# Reading a nanobody interface on a BrnT family toxin

The surface this nanobody covers runs from a short helix through a loop and across neighbouring strands, reaching toward the target's C-terminal end. The target is a BrnT family toxin from an Acidobacteriota bacterium, possibly a single domain of it. All structures and binding effects here are computed, and none is measured.

Target sequence: MFRWDESKREKVIAEHGVDFAGIEDVFDDPFGVYYDDFNHSGEEMRYAVIGKTARYGLVILIFSAQGEEIRFITARRAEKWMVKKYERQRKRY

Starting nanobody: EVQLVESGGGLVQAGGSLRLSCAASGSFRMRLTSRWYRQAPGKQRELVASILADGRTFYVDSVKGRFTISRDNAENTLYLQMNSLKPEDTAVYYCWDLRAMLSGADYWGQGTQVTVSS

Predicted starting complex, target first:
């Protein structure tokens, strides 16, 4: 189940132009690139995925997990280096 | 502690079939993306197949039409049916699951060896 803080959702829209509600399909990308412990700075384990979304193209989503919930922390469109990393993996097909 | 345990590998002649299984231990459920990877000697681990939360599947070109990924959510088990096996399919096969990764351990199991003789 996907969840997020609504005030954070509004901030991410304002700052990055990406809506959490519009990127749940990032997890449906068979080529998604996952990282564990991404930007870990506290007691909470954080992860990242670089993946395609229908609404925004390639994004990076920072998230955490607890039990059955996946909580979105922040998201933005992928930067140039992330695009290159994603495309390198995808071209192996 | 979360563990993924691969099984079903073995020695088989070219043209033969094997069915791999991946059983999960722990409190998570395989409800998001699951994948099979393989690693041939001296090569890096490569993606073979993916199954998404909604059941859609994806395969690399070299196995498309020969391999079938499936998942039984009630049994919490991932499968790879491998038909028309070729010597180039020889590798150690590993399962991967997003929920397993998110359960606190980024680890690969021992894998299961598949050896295809010509």
């Amino acid at each position: 189940m996907f969840r997020w803080d609504e005030s954070k959702r509004e901030k991410v829209i304002a700052e990055h132009g990406v809506d959490f509600a519009g990127i749940e399909d990032v997890f449906d990308d068979p080529f998604g690139v996952y990282y564990d412990d991404f930007n870990h700075s506290g007691e909470e384990m954080r992860y990242a995925v670089i993946g395609k979304t229908a609404r925004y193209g390639l994004v990076i989503l920072i998230f955490s997990a607890q039990g059955e919930e996946i909580r979105f922390i922040t998201a933005r469109r992928a930067e140039k280096w992330m695009v290159k990393k994603y495309e390198r993996q995808r071209k192996r097909y | 502690e979360v563990q993924l345990v691969e099984s079903g590998g073995g020695l088989v002649q070219a043209g033969g079939s094997l069915r791999l299984s991946c059983a999960a231990s722990g409190s998570f459920r395989m409800r998001l993306t699951s994948r099979w990877y393989r690693q041939a000697p001296g090569k890096q681990r490569e993606l073979v197949a993916s199954i998404l939360a909604d059941g859609r599947t994806f395969y690399v070109d070299s196995v498309k039409g020969r391999f079938t990924i499936s998942r039984d959510n009630a049994e919490n088990t991932l499968y790879l049916q491998m038909n028309s096996l070729k010597p180039e399919d020889t590798a150690v096969y590993y399962c991967w699951d997003l929920r397993a990764m998110l359960s606190g351990a980024d680890y690969w199991g021992q894998g299961t060896q598949v050896t295809v003789s010509s």

Numbering runs sequentially along each chain, with no antibody numbering scheme. Each variant makes one mutation in the incumbent, the best design so far, and is compared with it.

## Variant 1

Binder L32, in CDR1, grazes target F2 and I70. Does binding go up, down or stay flat after L to Y at position 32?

Prediction: Down. The variant has no reliable binding pose, perhaps because the larger ring is hard to fit at this edge of the interface. The starting design remains the incumbent.

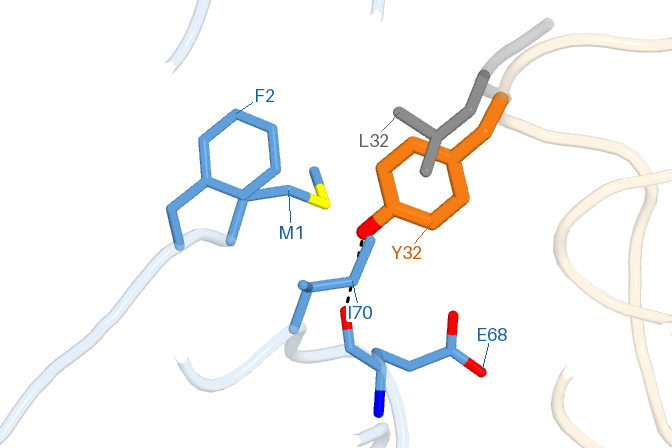
L to Y at binder position 32 near target F2 and I70, with the old side chain gray, the new one orange and target residues blue. Dashes in these pictures mark polar contacts in a single prediction; a bond that most other predictions lack is treated as absent in the text.

## Variant 2

Binder L98, in CDR3, rests against target F27 and Y34. What would you expect from L to I at position 98?

Prediction: Expect weaker binding, with no dependable pose. Isoleucine is similarly hydrophobic but branches closer to the backbone, so its shape may suit these aromatic rings less well. L98 stays.

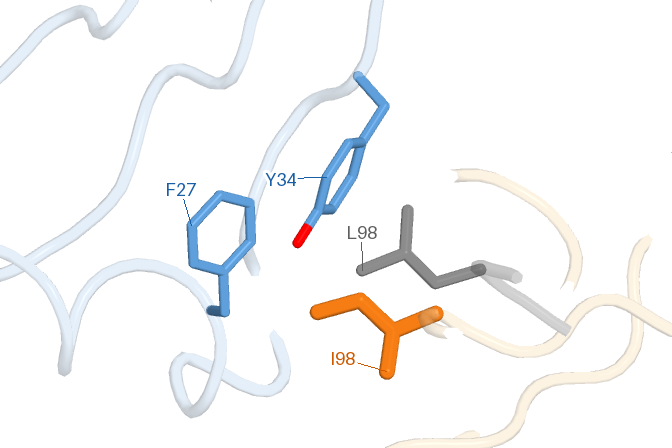
L to I at binder position 98, beside target F27 and Y34.

## Variant 3

Binder L102, in CDR3, nestles among target Y47, F63, A65 and I70. Is it true that L to Y at position 102 leaves binding unaffected?

Prediction: No, binding drops, and the variant's placement is uncertain. This largely hydrophobic patch may not accommodate a longer, rigid side chain with a polar tip. L102 stays.

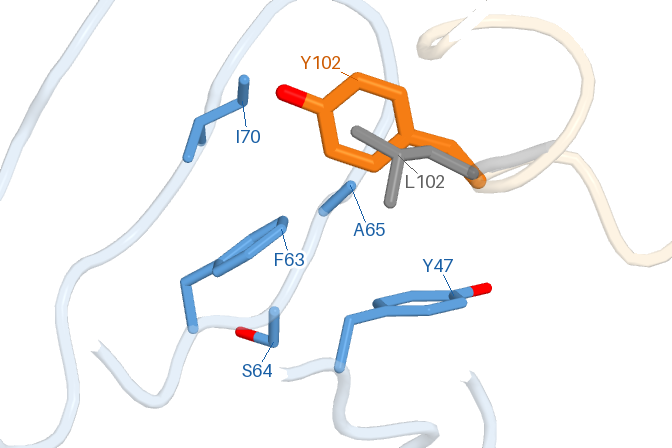
L to Y at binder position 102, overlaid near target Y47, F63, A65 and I70.

## Variant 4

Binder L32 makes only glancing contact with target F2 and I70. With L to S at position 32, does the nanobody lose grip?

Prediction: No, its grip tightens greatly, and this variant becomes the incumbent.

The serine has no lasting target contact, but the pose shifts. Binder R35 gains contact with target Y34, and binder L47 moves from target Y93 to Q89. Binder V60 also leaves Y93, and binder T33 loses its hydrogen bond to the backbone of target F27. Removing bulk may let the whole nanobody settle more favorably.

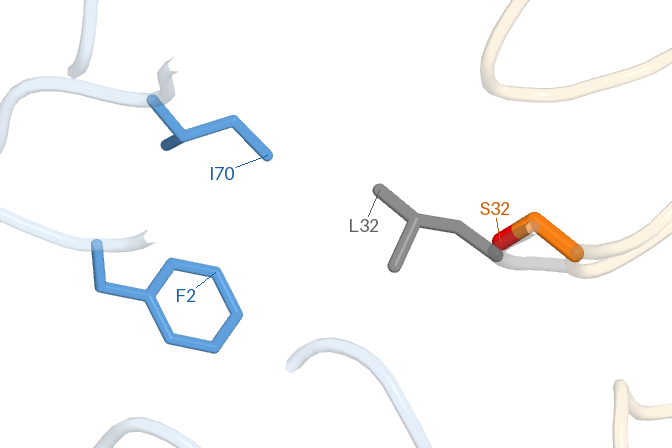
L to S at binder position 32, beside target F2 and I70.

## Variant 5

Binder L52, in CDR2, lies against target D28 and P30. Does L to N at position 52 improve affinity?

Prediction: No, affinity drops. Asparagine keeps D28 but loses P30, whose nonpolar ring probably suits leucine better.

Other contacts rearrange. Binder R35 trades target G32 and Y34 for the D29 backbone and contact with P30. Binder T33 regains its bond to target F27, while binder L47 leaves target Q89. L52 stays.

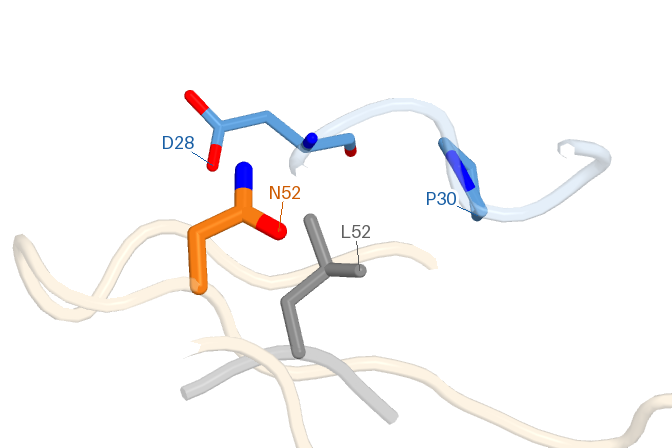
L to N at binder position 52, beside target D28 and P30.

## Variant 6

Binder R99, in CDR3, leans on target I70. Does R to S at position 99 weaken or strengthen the grip?

Prediction: It weakens it sharply, leaving no trustworthy pose. Serine lacks both the reach to cover I70 and the positive charge to complement nearby target E68, and either loss could matter. R99 stays.

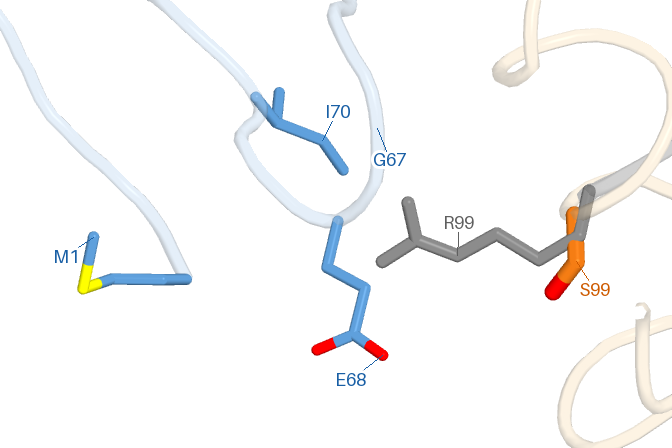
R to S at binder position 99, near target G67, E68 and I70.

## Variant 7

Binder S103, in CDR3, has no consistent target contact. After S to Y at position 103, is binding up, down or flat?

Prediction: Far down, and the variant finds no convincing pose. No lost contact of the serine explains this, though a large ring might crowd the interface or reshape CDR3. S103 stays.

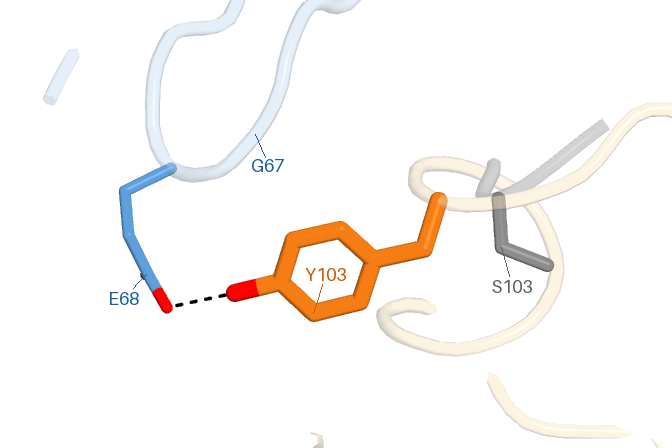
S to Y at binder position 103, near target G67 and E68.

## Variant 8

Binder Y59, in CDR2, only brushes target F31. What would you expect from Y to M at position 59?

Prediction: Expect stronger binding. Methionine brushes F31 just as lightly, so the contacts do not explain the gain. This variant becomes the incumbent, carrying S32 and M59.

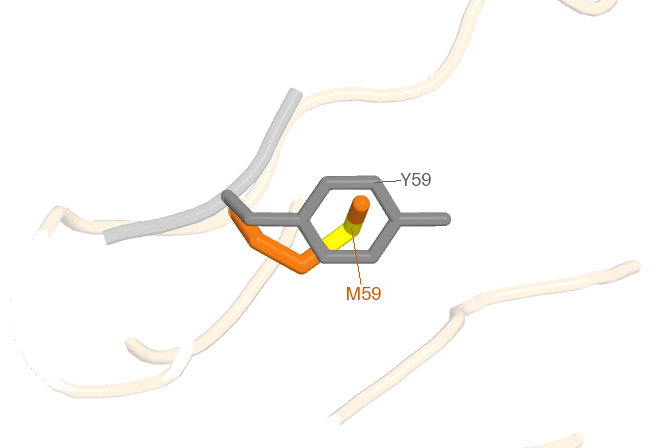
Y to M at binder position 59, with no target residue close enough to draw.

## Variant 9

Binder S32 makes no stable contact with the target. Is it true that S to Y at position 32 leaves binding unaffected?

Prediction: No, binding falls steeply. Tyrosine only skims target M1 and I70. Binder R38 is no longer close to the like-charged target R92, but any relief is insufficient. Bulk at position 32 again seems costly, and S32 stays.

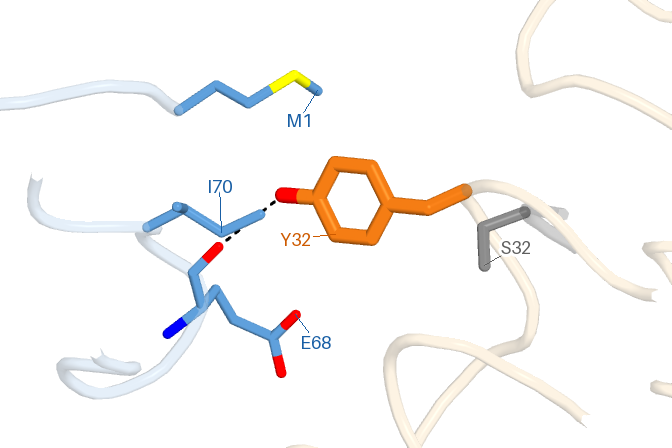
S to Y at binder position 32, near target M1, E68 and I70.

## Variant 10

Binder R56, in CDR2, has no regular partner on the target. With R to S at position 56, does the nanobody lose grip?

Prediction: No, its grip stays about the same. Serine finds no partner either, suggesting that this side chain contributes little. Binder R38 and target R92 separate here too, without evident benefit. The incumbent keeps R56.

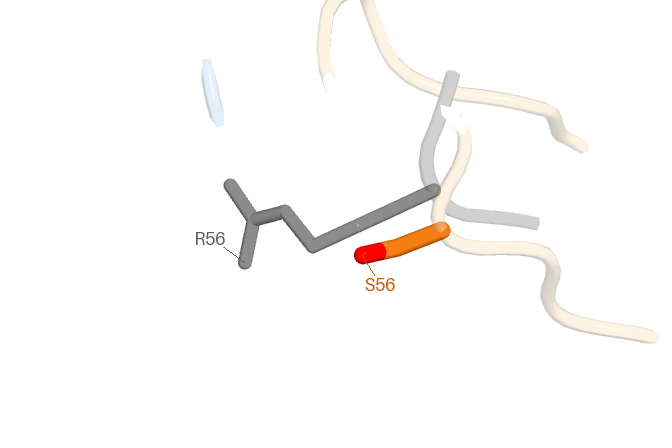
R to S at binder position 56, with no target residue within drawing range.

## Variant 11

Binder M101, in CDR3, lies across target Y34, D36 and Y47, and its backbone hydrogen-bonds to Y47. Does M to S at position 101 improve affinity?

Prediction: No, affinity drops greatly, and no credible pose emerges. Serine has the same backbone groups, so the likely cause is the loss of a long, flexible side chain that fits against the tyrosines. M101 stays.

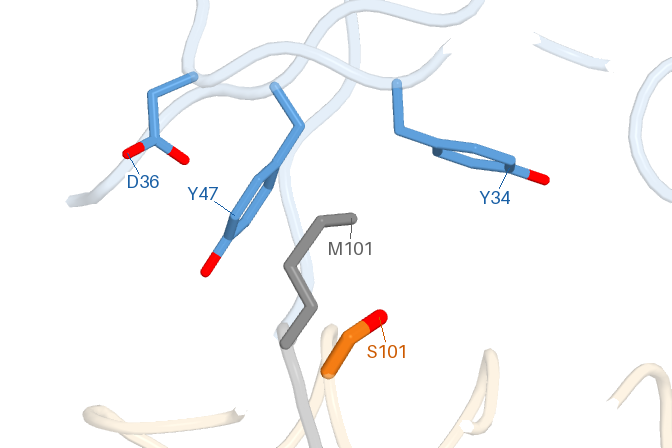
M to S at binder position 101, beside target Y34, D36 and Y47.

## Variant 12

In the incumbent, binder L98 touches target Y34. Does L to F at position 98 weaken or strengthen the grip?

Prediction: It strengthens it. Phenylalanine keeps Y34 and also reaches target F27, F63 and I70, while binder L102 gives up F63. The flat ring appears to fill this aromatic hollow more fully than leucine or isoleucine. The new incumbent carries S32, M59 and F98.

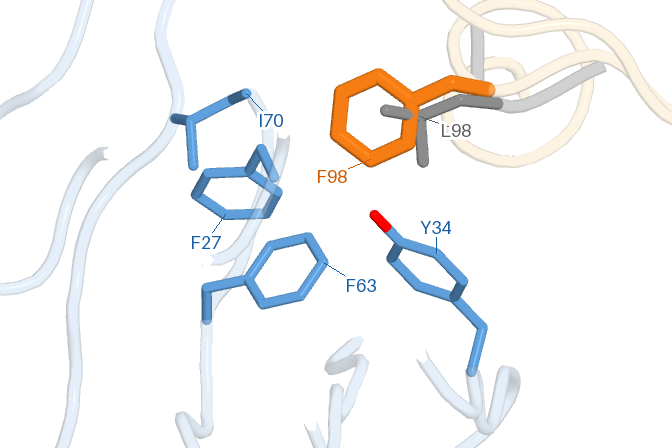
L to F at binder position 98, among target F27, Y34, F63 and I70.

## Variant 13

Binder Y107, in CDR3, rests on target D36 and hydrogen-bonds to it. Is binding up, down or flat after Y to F at position 107?

Prediction: Down. The ring still touches D36, but the hydrogen bond disappears with the hydroxyl, which is the likely cost. Binder V60 also loses target F31, and the backbone of binder L102 loses its bond to target Y47. Y107 stays.

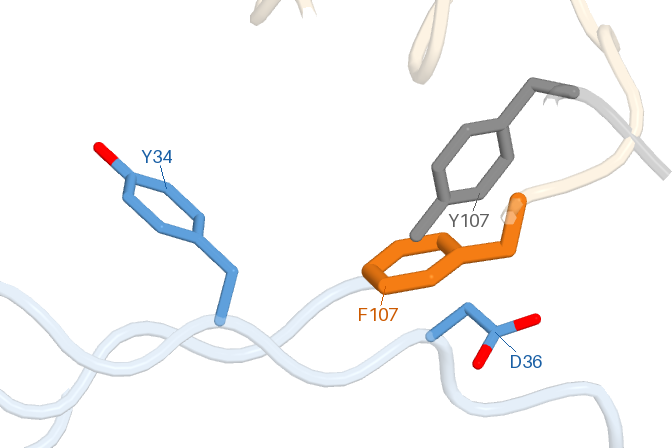
Y to F at binder position 107, overlaid beside target Y34 and D36.

## Variant 14

Binder S32 still has no persistent target contact. Now that F98 is present, what would you expect from S to Y at position 32?

Prediction: Expect weaker binding. Tyrosine makes no lasting contact either, so contacts do not account for the decline, although it fits the earlier preference for a small residue. S32 stays.

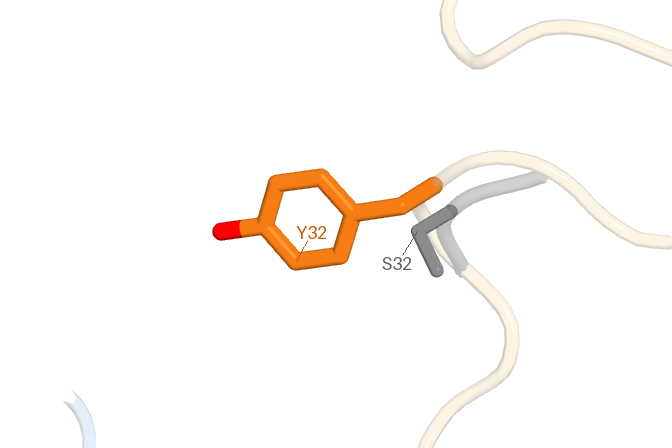
S to Y at binder position 32, with no target residue near enough to show.

## Variant 15

Binder L52 now sits against target P30. In this background, is it true that L to N at position 52 leaves binding unaffected?

Prediction: No, binding drops sharply, and the pose becomes unreliable. As in variant 5, a polar amide seems a poor substitute for leucine against the proline ring. L52 stays.

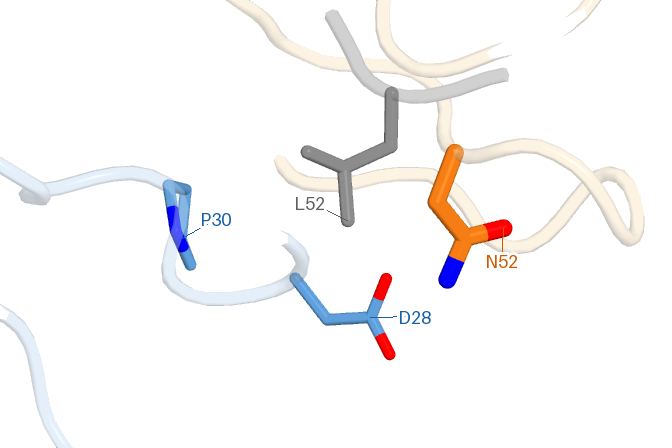
L to N at binder position 52, near target D28 and P30.

## Variant 16

Binder L102 contacts target Y47, A65 and I70, and its backbone hydrogen-bonds to Y47. With L to K at position 102, does the nanobody lose grip?

Prediction: Yes, its grip loosens greatly. Lysine leaves the patch and merely grazes target D36, probably because burying its charge would be costly.

The pose shifts. Binder R31 meets target E68, and binder E46 and L47 engage target Y93. Meanwhile binder L47, L52 and V60 lose target Q89, P30 and F31, respectively. L102 stays.

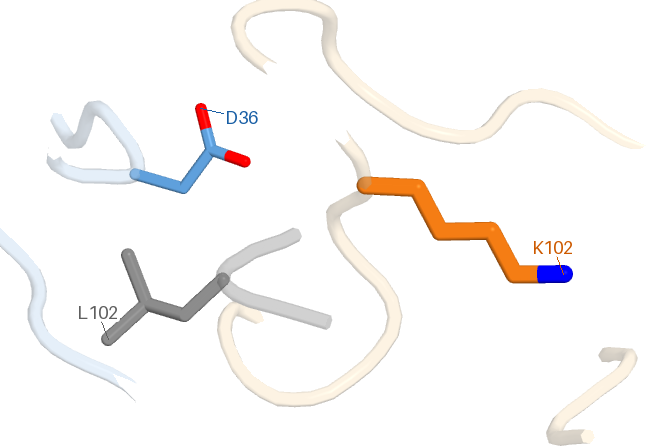
L to K at binder position 102, overlaid near target D36.

## Variant 17

Binder F98 sits among target F27, Y34, F63 and I70. Does F to W at position 98 improve affinity?

Prediction: No, affinity falls a long way. Tryptophan touches the same residues, and binder L102 regains target F63. However, binder L47 and V60 lose target F31, and the backbone of binder M101 loses its bond to target Y47. The larger ring may overfill the hollow and disturb contacts elsewhere. F98 stays.

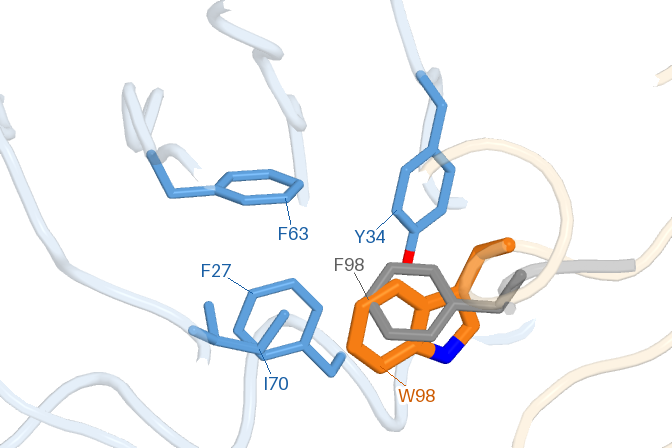
F to W at binder position 98, among target F27, Y34, F63 and I70.

## Variant 18

Binder L102 covers target Y47, A65 and I70, with a backbone bond to Y47. Does L to S at position 102 weaken or strengthen the grip?

Prediction: It weakens it severely, with no well-defined pose. Serine is probably too small and polar to cover the patch. Together with tyrosine and lysine, this suggests a need for a medium-sized nonpolar side chain. L102 stays.

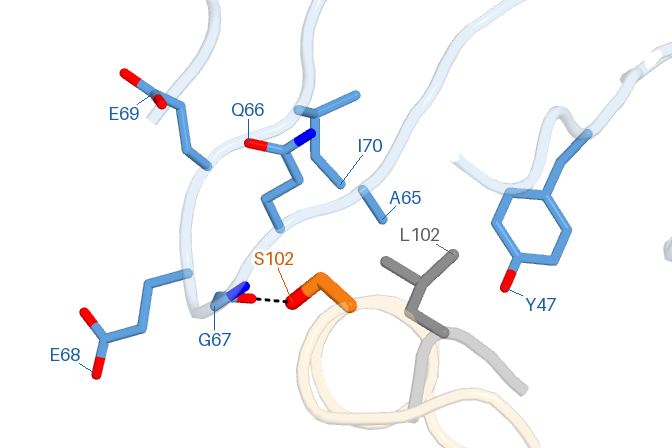
L to S at binder position 102, near target Y47, A65 and I70.

## What the target wants from a binder

The best design carries L to S at position 32, Y to M at position 59 and L to F at position 98. It is predicted to bind far better than the start, with a confidently modelled interface.

Final nanobody: EVQLVESGGGLVQAGGSLRLSCAASGSFRMRSTSRWYRQAPGKQRELVASILADGRTFMVDSVKGRFTISRDNAENTLYLQMNSLKPEDTAVYYCWDFRAMLSGADYWGQGTQVTVSS

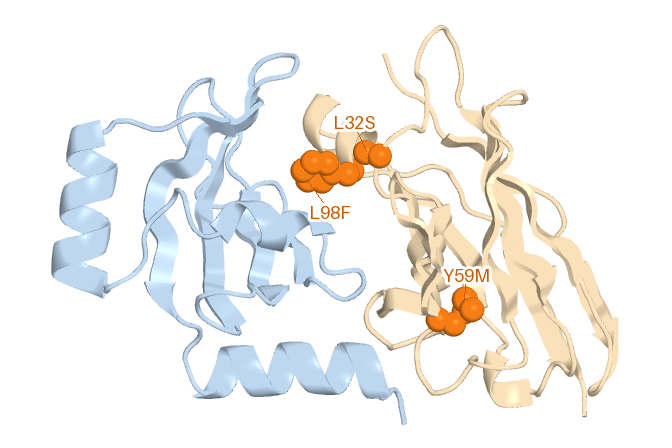
The final complex, with the target pale blue, the binder pale orange and the side chains that differ from the start as orange spheres.

The predictions favor a closely fitted hydrophobic CDR3. Binder F98 fills the hollow formed by target F27, Y34, F63 and I70. Binder M101 supplies a long, flexible chain against target Y34 and Y47, while binder L102 covers target Y47, A65 and I70. Polar contacts border this core: binder Y107 hydrogen-bonds to target D36, and binder R99 and R31 form salt bridges with target E68.

The target loop around P30 offers a second anchor. Binder L52 and F58 cover the proline, while binder R35 and S50 hydrogen-bond to the loop's backbone. Binder L47 and V60 meet target F31 and the C-terminal helix. Of these binder residues, only L52 is probed by mutation.

Away from the main contacts, the predictions favor small serines at binder positions 32 and 103 and, for unclear reasons, methionine at 59. Position 56 tolerates arginine or serine. They argue against tyrosine at 32 or 103, asparagine at 52, isoleucine or tryptophan at 98, serine at 99 or 101, tyrosine, lysine or serine at 102, and removing the hydroxyl at 107.